# Designing a nanobody against a bacterial HMA domain

The target was a bacterial protein containing an HMA (heavy-metal-associated) domain, and the sequence used may be just one domain of it.

Target sequence: MAETRVLRVPDMSCGHCEMSVQEALDELDGVERSKADHTTGRVELSYDGSKVTDEKLQEAIEEAGYTLQA

Starting nanobody: QLQLQESGPGLVKPSETLSLTCTVSGGSSVGSEIAWGWIRQPPGKGLEWIGHIFGGRDTSYNPSLENRVTISVDTSKNQFSLKLSSVTAADTAVYYCARFRYIGDTRVELLYRGQGTLVTVSS

Co-folded model of the target and the binder:
Amino acid sequence: MAETRVLRVPDMSCGHCEMSVQEALDELDGVERSKADHTTGRVELSYDGSKVTDEKLQEAIEEAGYTLQA
Amino acid sequence: QLQLQESGPGLVKPSETLSLTCTVSGGSSVGSEIAWGWIRQPPGKGLEWIGHIFGGRDTSYNPSLENRVTISVDTSKNQFSLKLSSVTAADTAVYYCARFRYIGDTRVELLYRGQGTLVTVSS
Repeated sequence: MAETRVLRVPDMSCGHCEMSVQEALDELDGVERSKADHTTGRVELSYDGSKVTDEKLQEAIEEAGYTLQA
Repeated sequence: QLQLQESGPGLVKPSETLSLTCTVSGGSSVGSEIAWGWIRQPPGKGLEWIGHIFGGRDTSYNPSLENRVTISVDTSKNQFSLKLSSVTAADTAVYYCARFRYIGDTRVELLYRGQGTLVTVSS
């Protein structure tokens, strides 16, 4: 089922940070698109809820070097 | 899991070019939106950032070295490289390939590094 969600990644501080987070999320199976904004710390995510779990989101963001806030 | 493996000669003559390659396996591409680069540790001293390349295209170098440093990628082999020209004994160090994250517009923080390879500059 297609879903939209806003994630919080407060330790993004630049455009490079946004690119790294967006690529990590966009590489996940089931993620349609992501849009990161370091000025607000928010990441807008469109995804298939049957494929994408909170664990996968956290792992992807942490692998990029950033923190997914609960 | 991500692995970074340095390769290249361990002995380089003064005035020649130090050339190292890092092979990246178990993860991301060297062309990804990730900062890949090099640090070094001279004997008995702290770590020194040499430079990095982001997205396979955007380079940033330590100003004290920038006239002598080139970092580049080879996406077909998933490798990135360091060339440091005109070396002297002061360039003797353990060299590490590394992955960084950005923590500001021009600032990076080390996330992962390889095992390191000693390069000695000696005649």

The site on the target combined helix residues H16, C17, M19, S20, E23, A24, E63 and A64 with loop residues D11, S13, C14, G65 and Y66. Numbering runs sequentially along each chain and follows no antibody scheme. Every structure and every verdict on binding here came from computation, and none was measured.

The starting binder used all three of its binding loops. In CDR1, E33 lay against the target's M19 and E23, and in CDR2, F54 rested on the target's H16 and M19. CDR3 reached the target through R99 and residues 101 to 104. Each design was made from the best design so far, initially the starting nanobody, and compared with it.

1. R101T+Y102T was predicted to impair binding. The binder's R101 had formed a salt bridge with the target's D11, hydrogen-bonded to the G65 backbone and rested on G65 and Y66. Its neighbour Y102 had covered the target's C14 and H16. With two short threonines, the binder could not be placed reliably. Lost reach was a plausible cause, though the two effects could not be separated.

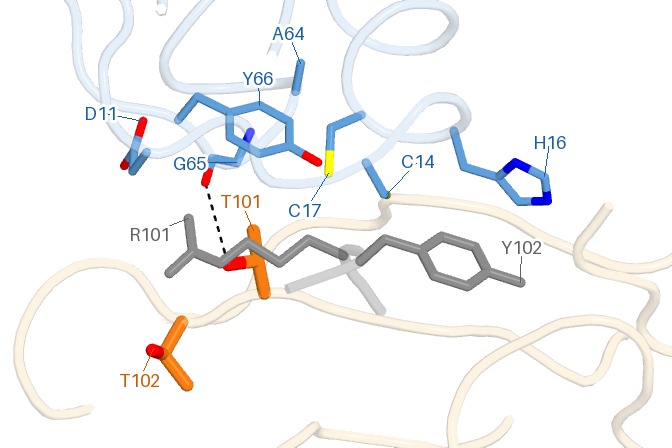
R101T+Y102T is shown with old side chains in gray, new ones in orange, and target residues, including D11, C14, H16 and Y66, in blue. Throughout, dashed lines are the polar contacts of just the one model drawn; a bond that most other predictions lack is treated as absent in the text.

2. S32E, in CDR1, ranked lower. The serine had only grazed the target's E23 and E27, and the variant had no dependable pose. A glutamate beside those two acids probably brought charge repulsion.

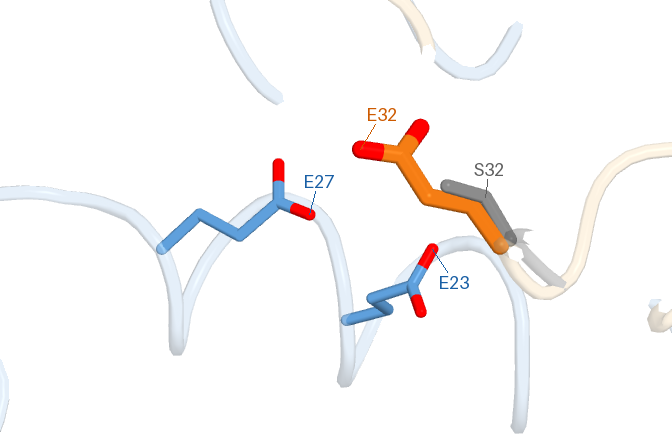
S32E is overlaid on the earlier pose beside the target's E23 and E27.

3. With F54R, the nanobody was less likely to bind, by the model. The CDR2 phenylalanine had lain against the target's H16 and M19, and without it the binder's placement was uncertain. An aromatic ring presumably suited that surface better than a flexible, charged chain.

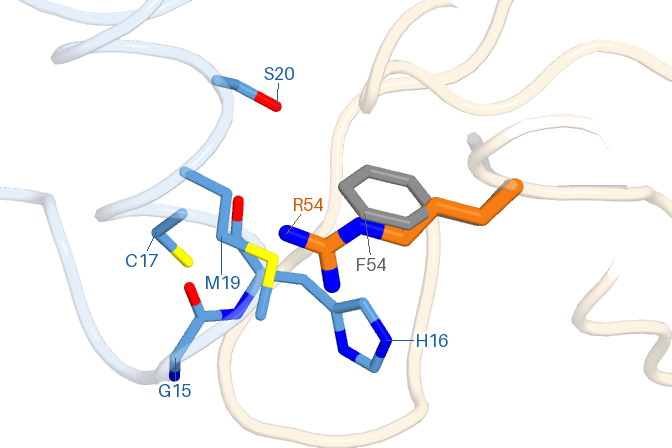
F54R is overlaid on the earlier pose near the target's H16 and M19.

4. I103Y ranked worse. This CDR3 residue had hydrogen-bonded to the target's S13 through its backbone, which tyrosine could also do in principle. Yet no convincing complex emerged, perhaps because the larger ring disturbed the loop's fit.

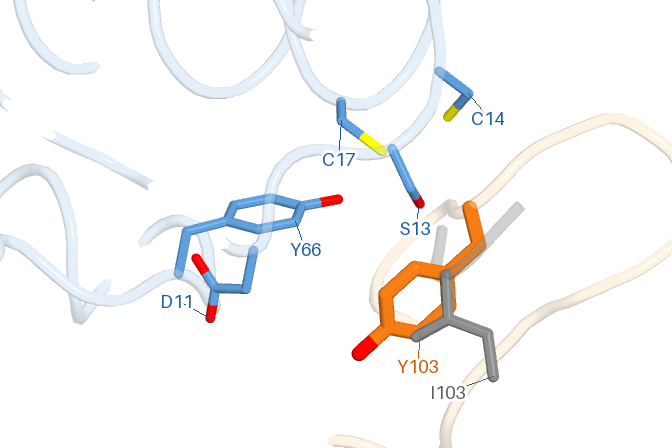
I103Y is set onto the earlier pose near the target's D11, S13 and C14.

5. Y102W+D105S, both in CDR3, was predicted to impair binding. Y102 had sat on the target's C14 and H16, with a backbone hydrogen bond to Y66, while the binder's D105 had only skimmed S13, C14 and H16. The new pose was uncertain. Tryptophan may have been too bulky, but the serine could also have contributed.

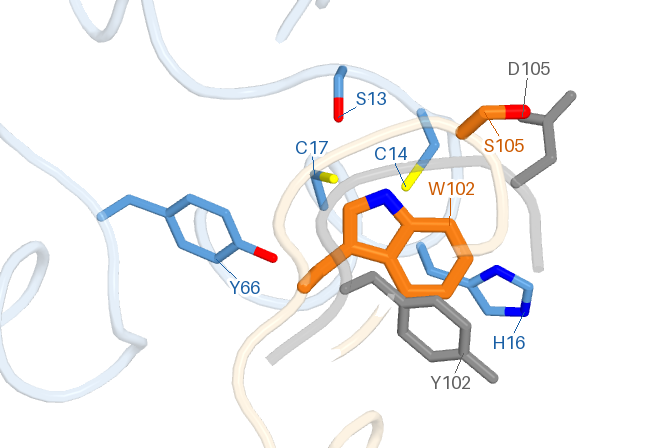
Y102W+D105S is set onto the earlier pose by the target's S13, C14, H16 and Y66.

6. Y102F ranked lower. The replacement removed only a hydroxyl group from the ring that had covered the target's C14 and H16, yet left no reliable pose. The contacts did not explain this, since the hydrogen bond to the target's Y66 had come from the binder's backbone.

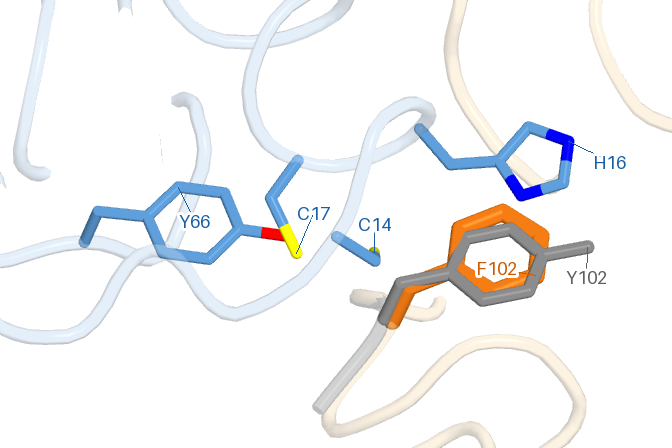
Y102F appears with the target's C14, H16, C17 and Y66.

7. E33V+D105V made binding less likely, by the model. The binder's E33 had lain against the target's M19 and E23 and made backbone hydrogen bonds to S20 and E23, with its negative charge close to that of E23. Valine removed that charge, but the lightly engaged D105 changed too, and the complex could not be modelled with confidence. Either replacement could have been responsible.

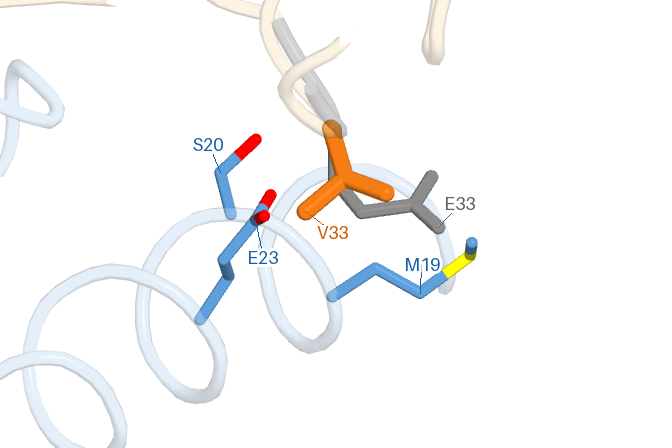
E33V appears with the target's M19, S20 and E23.

8. I34R+R101K ranked far higher and became the best design so far. In CDR1, I34 had made no steady contact, whereas arginine formed salt bridges with the target's E23 and E63 and leaned on A64. In CDR3, K101 kept the contacts with the target's G65 and Y66 but lost the salt bridge to D11. The binder's D58 also gained a hydrogen bond to the target's H16. A positive charge spanning two acids was the likeliest source of the gain, although this pair alone could not establish that. Both replacements were carried forward.

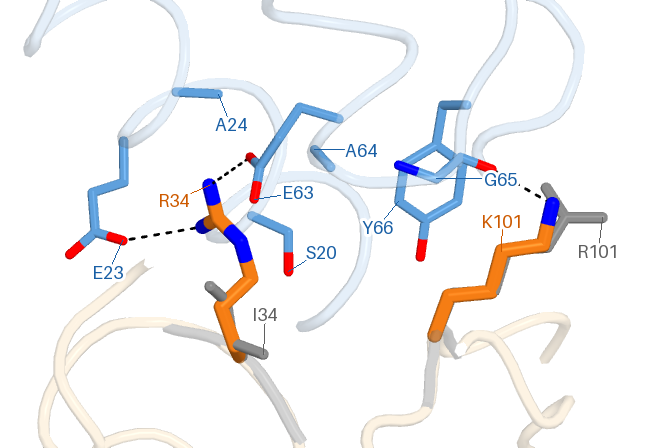
I34R+R101K is shown among the target's E23, E63, A64, G65 and Y66.

9. S32R+R99K ranked worse. The binder's R32 settled against the target's E23 and added a salt bridge to E27. K99, like the arginine before it, held the target's E63 by a salt bridge and a hydrogen bond to its backbone. These contacts looked favorable and did not account for the decline, a reminder that an extra salt bridge need not improve a design.

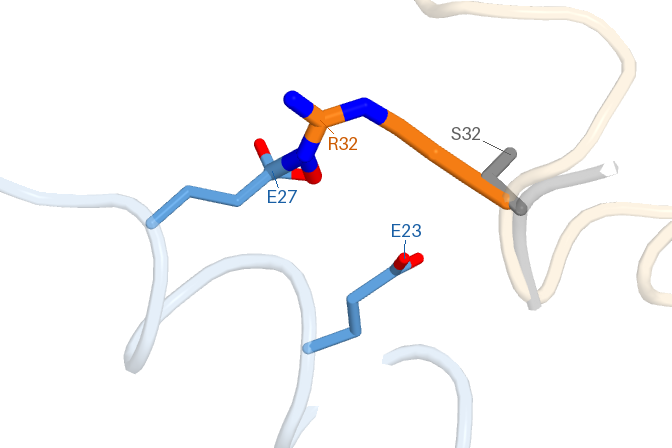
S32R is shown beside the target's E23 and E27.

10. S32D was predicted to impair binding. Where serine had brushed the target's E23, aspartate pressed against it and put a negative charge near both E23 and E27. Together with S32E, this suggested that an acid here was repelled.

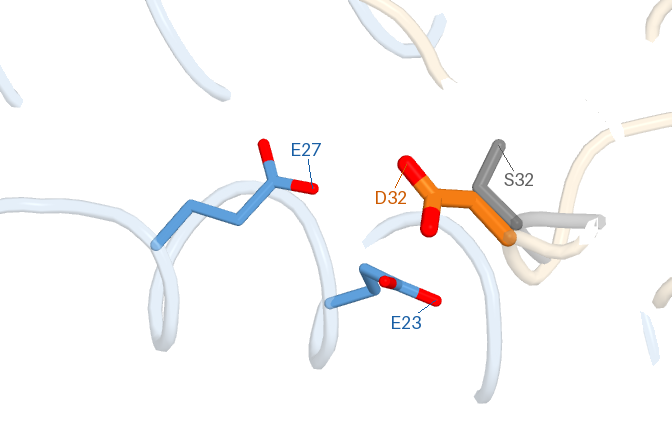
S32D is shown beside the target's E23 and E27.

11. Y102R ranked far lower. The ring that had covered the target's C14 and H16 was gone, and no trustworthy pose remained. Designs with threonine, tryptophan, phenylalanine or arginine here had all fallen behind, suggesting that tyrosine's particular shape and hydroxyl both mattered.

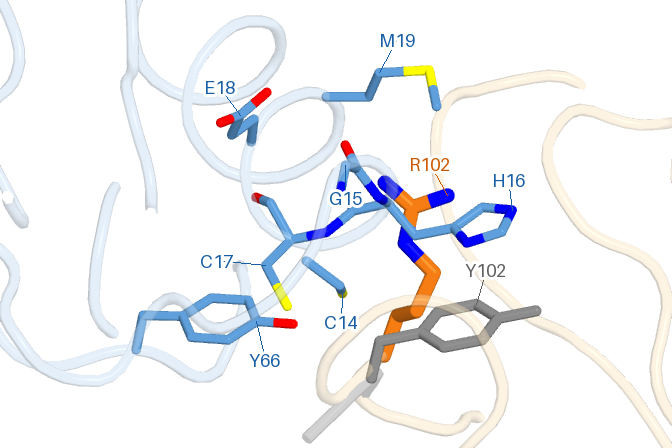
Y102R is overlaid on the earlier pose near the target's C14, H16 and Y66.

12. With R34N, the nanobody was far less likely to bind, by the model. Short, neutral asparagine could not reproduce arginine's salt bridges to the target's E23 and E63, and the binder's position became uncertain. Because K101 remained, this single replacement supported a central role for R34.

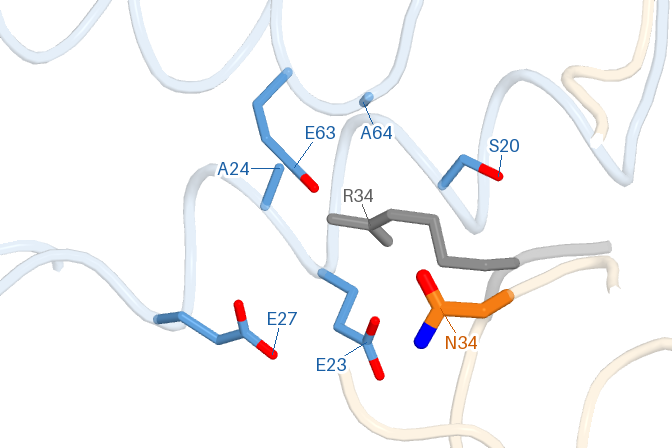
R34N is overlaid on the earlier pose near the target's E23, E63 and A64.

13. D58S left the ranking about the same and was not kept. The CDR2 aspartate had hydrogen-bonded to the target's H16, while serine made no lasting contact. That bond apparently contributed little, as often happens when water can take a polar partner's place.

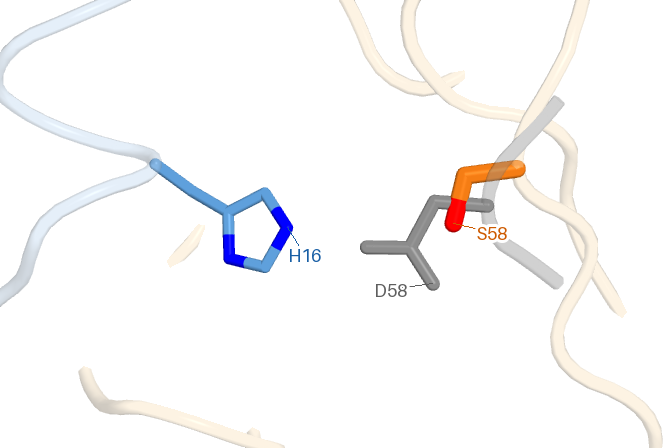
D58S appears with the target's H16.

14. R99K+I103Y ranked far worse. These CDR3 positions had held the target's E63 and S13, respectively, and the variant could not be placed with confidence. I103Y had already ranked lower alone in the starting nanobody, but R99K was never isolated, so its share remained unknown.

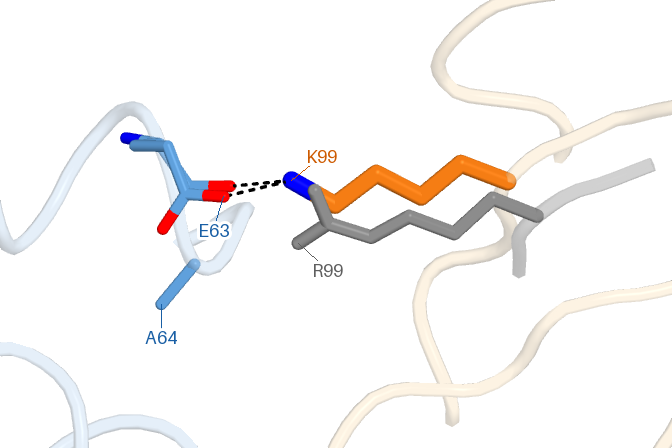
R99K appears with the target's E63 and A64.

15. E33L was predicted to improve binding and was carried forward in the best design so far. Leucine kept the packing against the target's M19 and E23 and the backbone hydrogen bonds to S20 and E23. The gain probably came from removing a negative charge beside E23 while giving M19 a nonpolar neighbour. Elsewhere, the binder's R99 gained a hydrogen bond to the target's A64 backbone, and D58 lost its bond to H16.

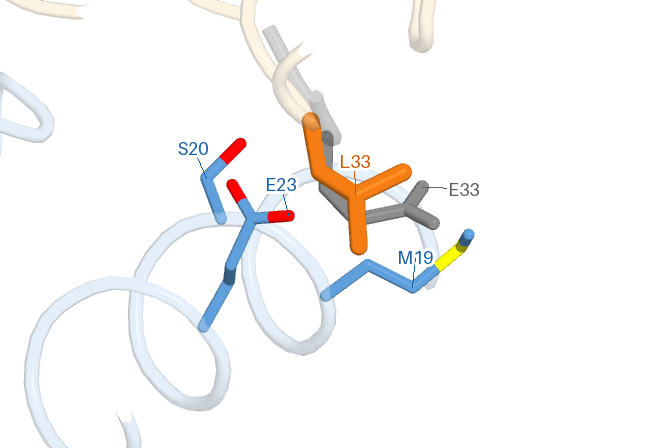
E33L is shown against the target's M19, S20 and E23.

16. R34S ranked far lower. Serine made only glancing contact with the target's S20, giving up both salt bridges and the packing on A64. The binder's S28 and R99 also lost their bonds to the target's E63, suggesting that R34 had helped hold neighbouring contacts in place.

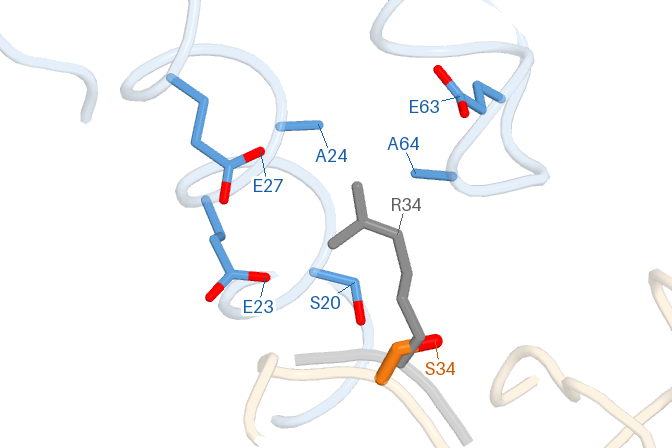
R34S is shown among the target's S20, E23, E63 and A64.

17. L33Y made little difference to predicted binding, so leucine stayed. Tyrosine lay on the same target residues, M19 and E23, and kept both backbone hydrogen bonds. The binder's D58 regained its bond to the target's H16, while S28 lost its bond to E63. The position seemed to accept either large, uncharged side chain.

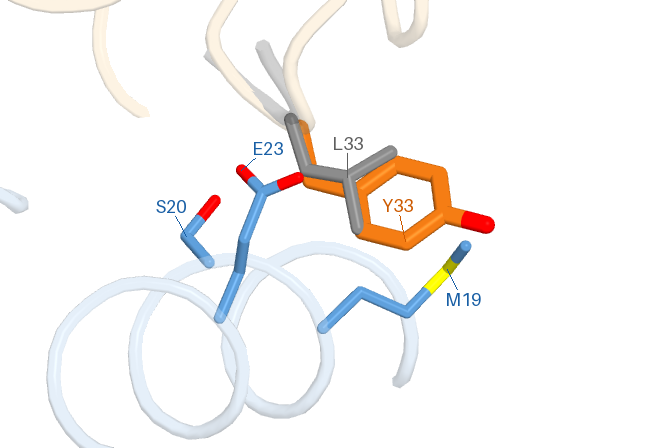
L33Y is shown against the target's M19, S20 and E23.

18. S32N ranked better and was kept. Like serine, asparagine scarcely met the target's E23, so its own contacts did not explain the gain. The binder gained hydrogen bonds from R34 to the target's S20 backbone and from D58 to H16, and lost those from S28 to E63 and from R99 to the A64 backbone. A small shift in how CDR1 sat may have been responsible.

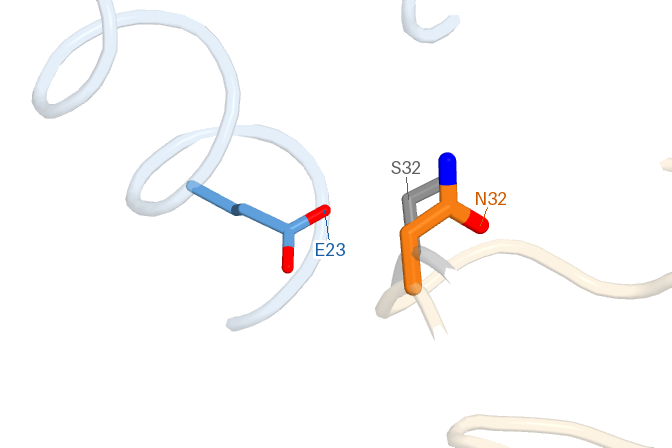
S32N appears beside the target's E23.

The best design overall carried S32N+E33L+I34R+R101K. It ranked far higher than the starting nanobody, and its interface was predicted with confidence.

Final sequence: QLQLQESGPGLVKPSETLSLTCTVSGGSSVGNLRAWGWIRQPPGKGLEWIGHIFGGRDTSYNPSLENRVTISVDTSKNQFSLKLSSVTAADTAVYYCARFKYIGDTRVELLYRGQGTLVTVSS

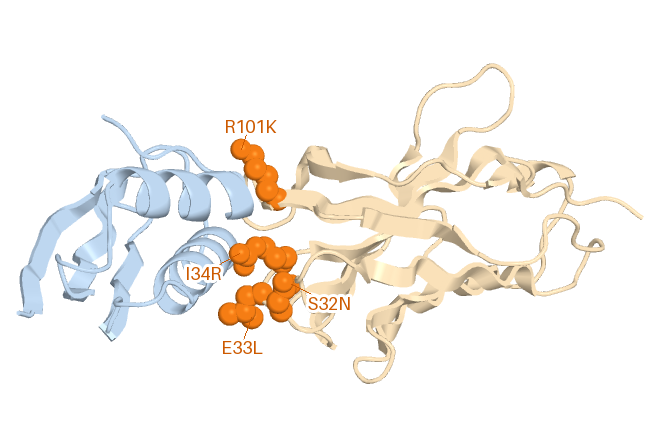
The whole final complex is shown with the target in pale blue, the binder in pale orange, and side chains that differ from the start as orange spheres.

Against this target, the predictions favored an arginine at binder position 34, long and positively charged enough to bridge the target's E23 and E63. Beside it, they favored a large, uncharged residue at 33, leucine or tyrosine, against the target's M19, and a neutral asparagine at 32. The binder's aromatic F54 and Y102 covered the target's H16 and its neighbours, and even phenylalanine could not stand in at 102.

In the rest of CDR3, the favored design held the target's E63 with R99, G65 and Y66 with K101, and S13 with the backbones of I103 and G104, while the binder's L111 also rested on G65. The salt bridge to the target's D11 and the hydrogen bond from the binder's D58 appeared dispensable. The predictions argued against acids at binder positions 32 and 33, short side chains at 34, arginine in place of the rings at 54 and 102, and tyrosine at 103.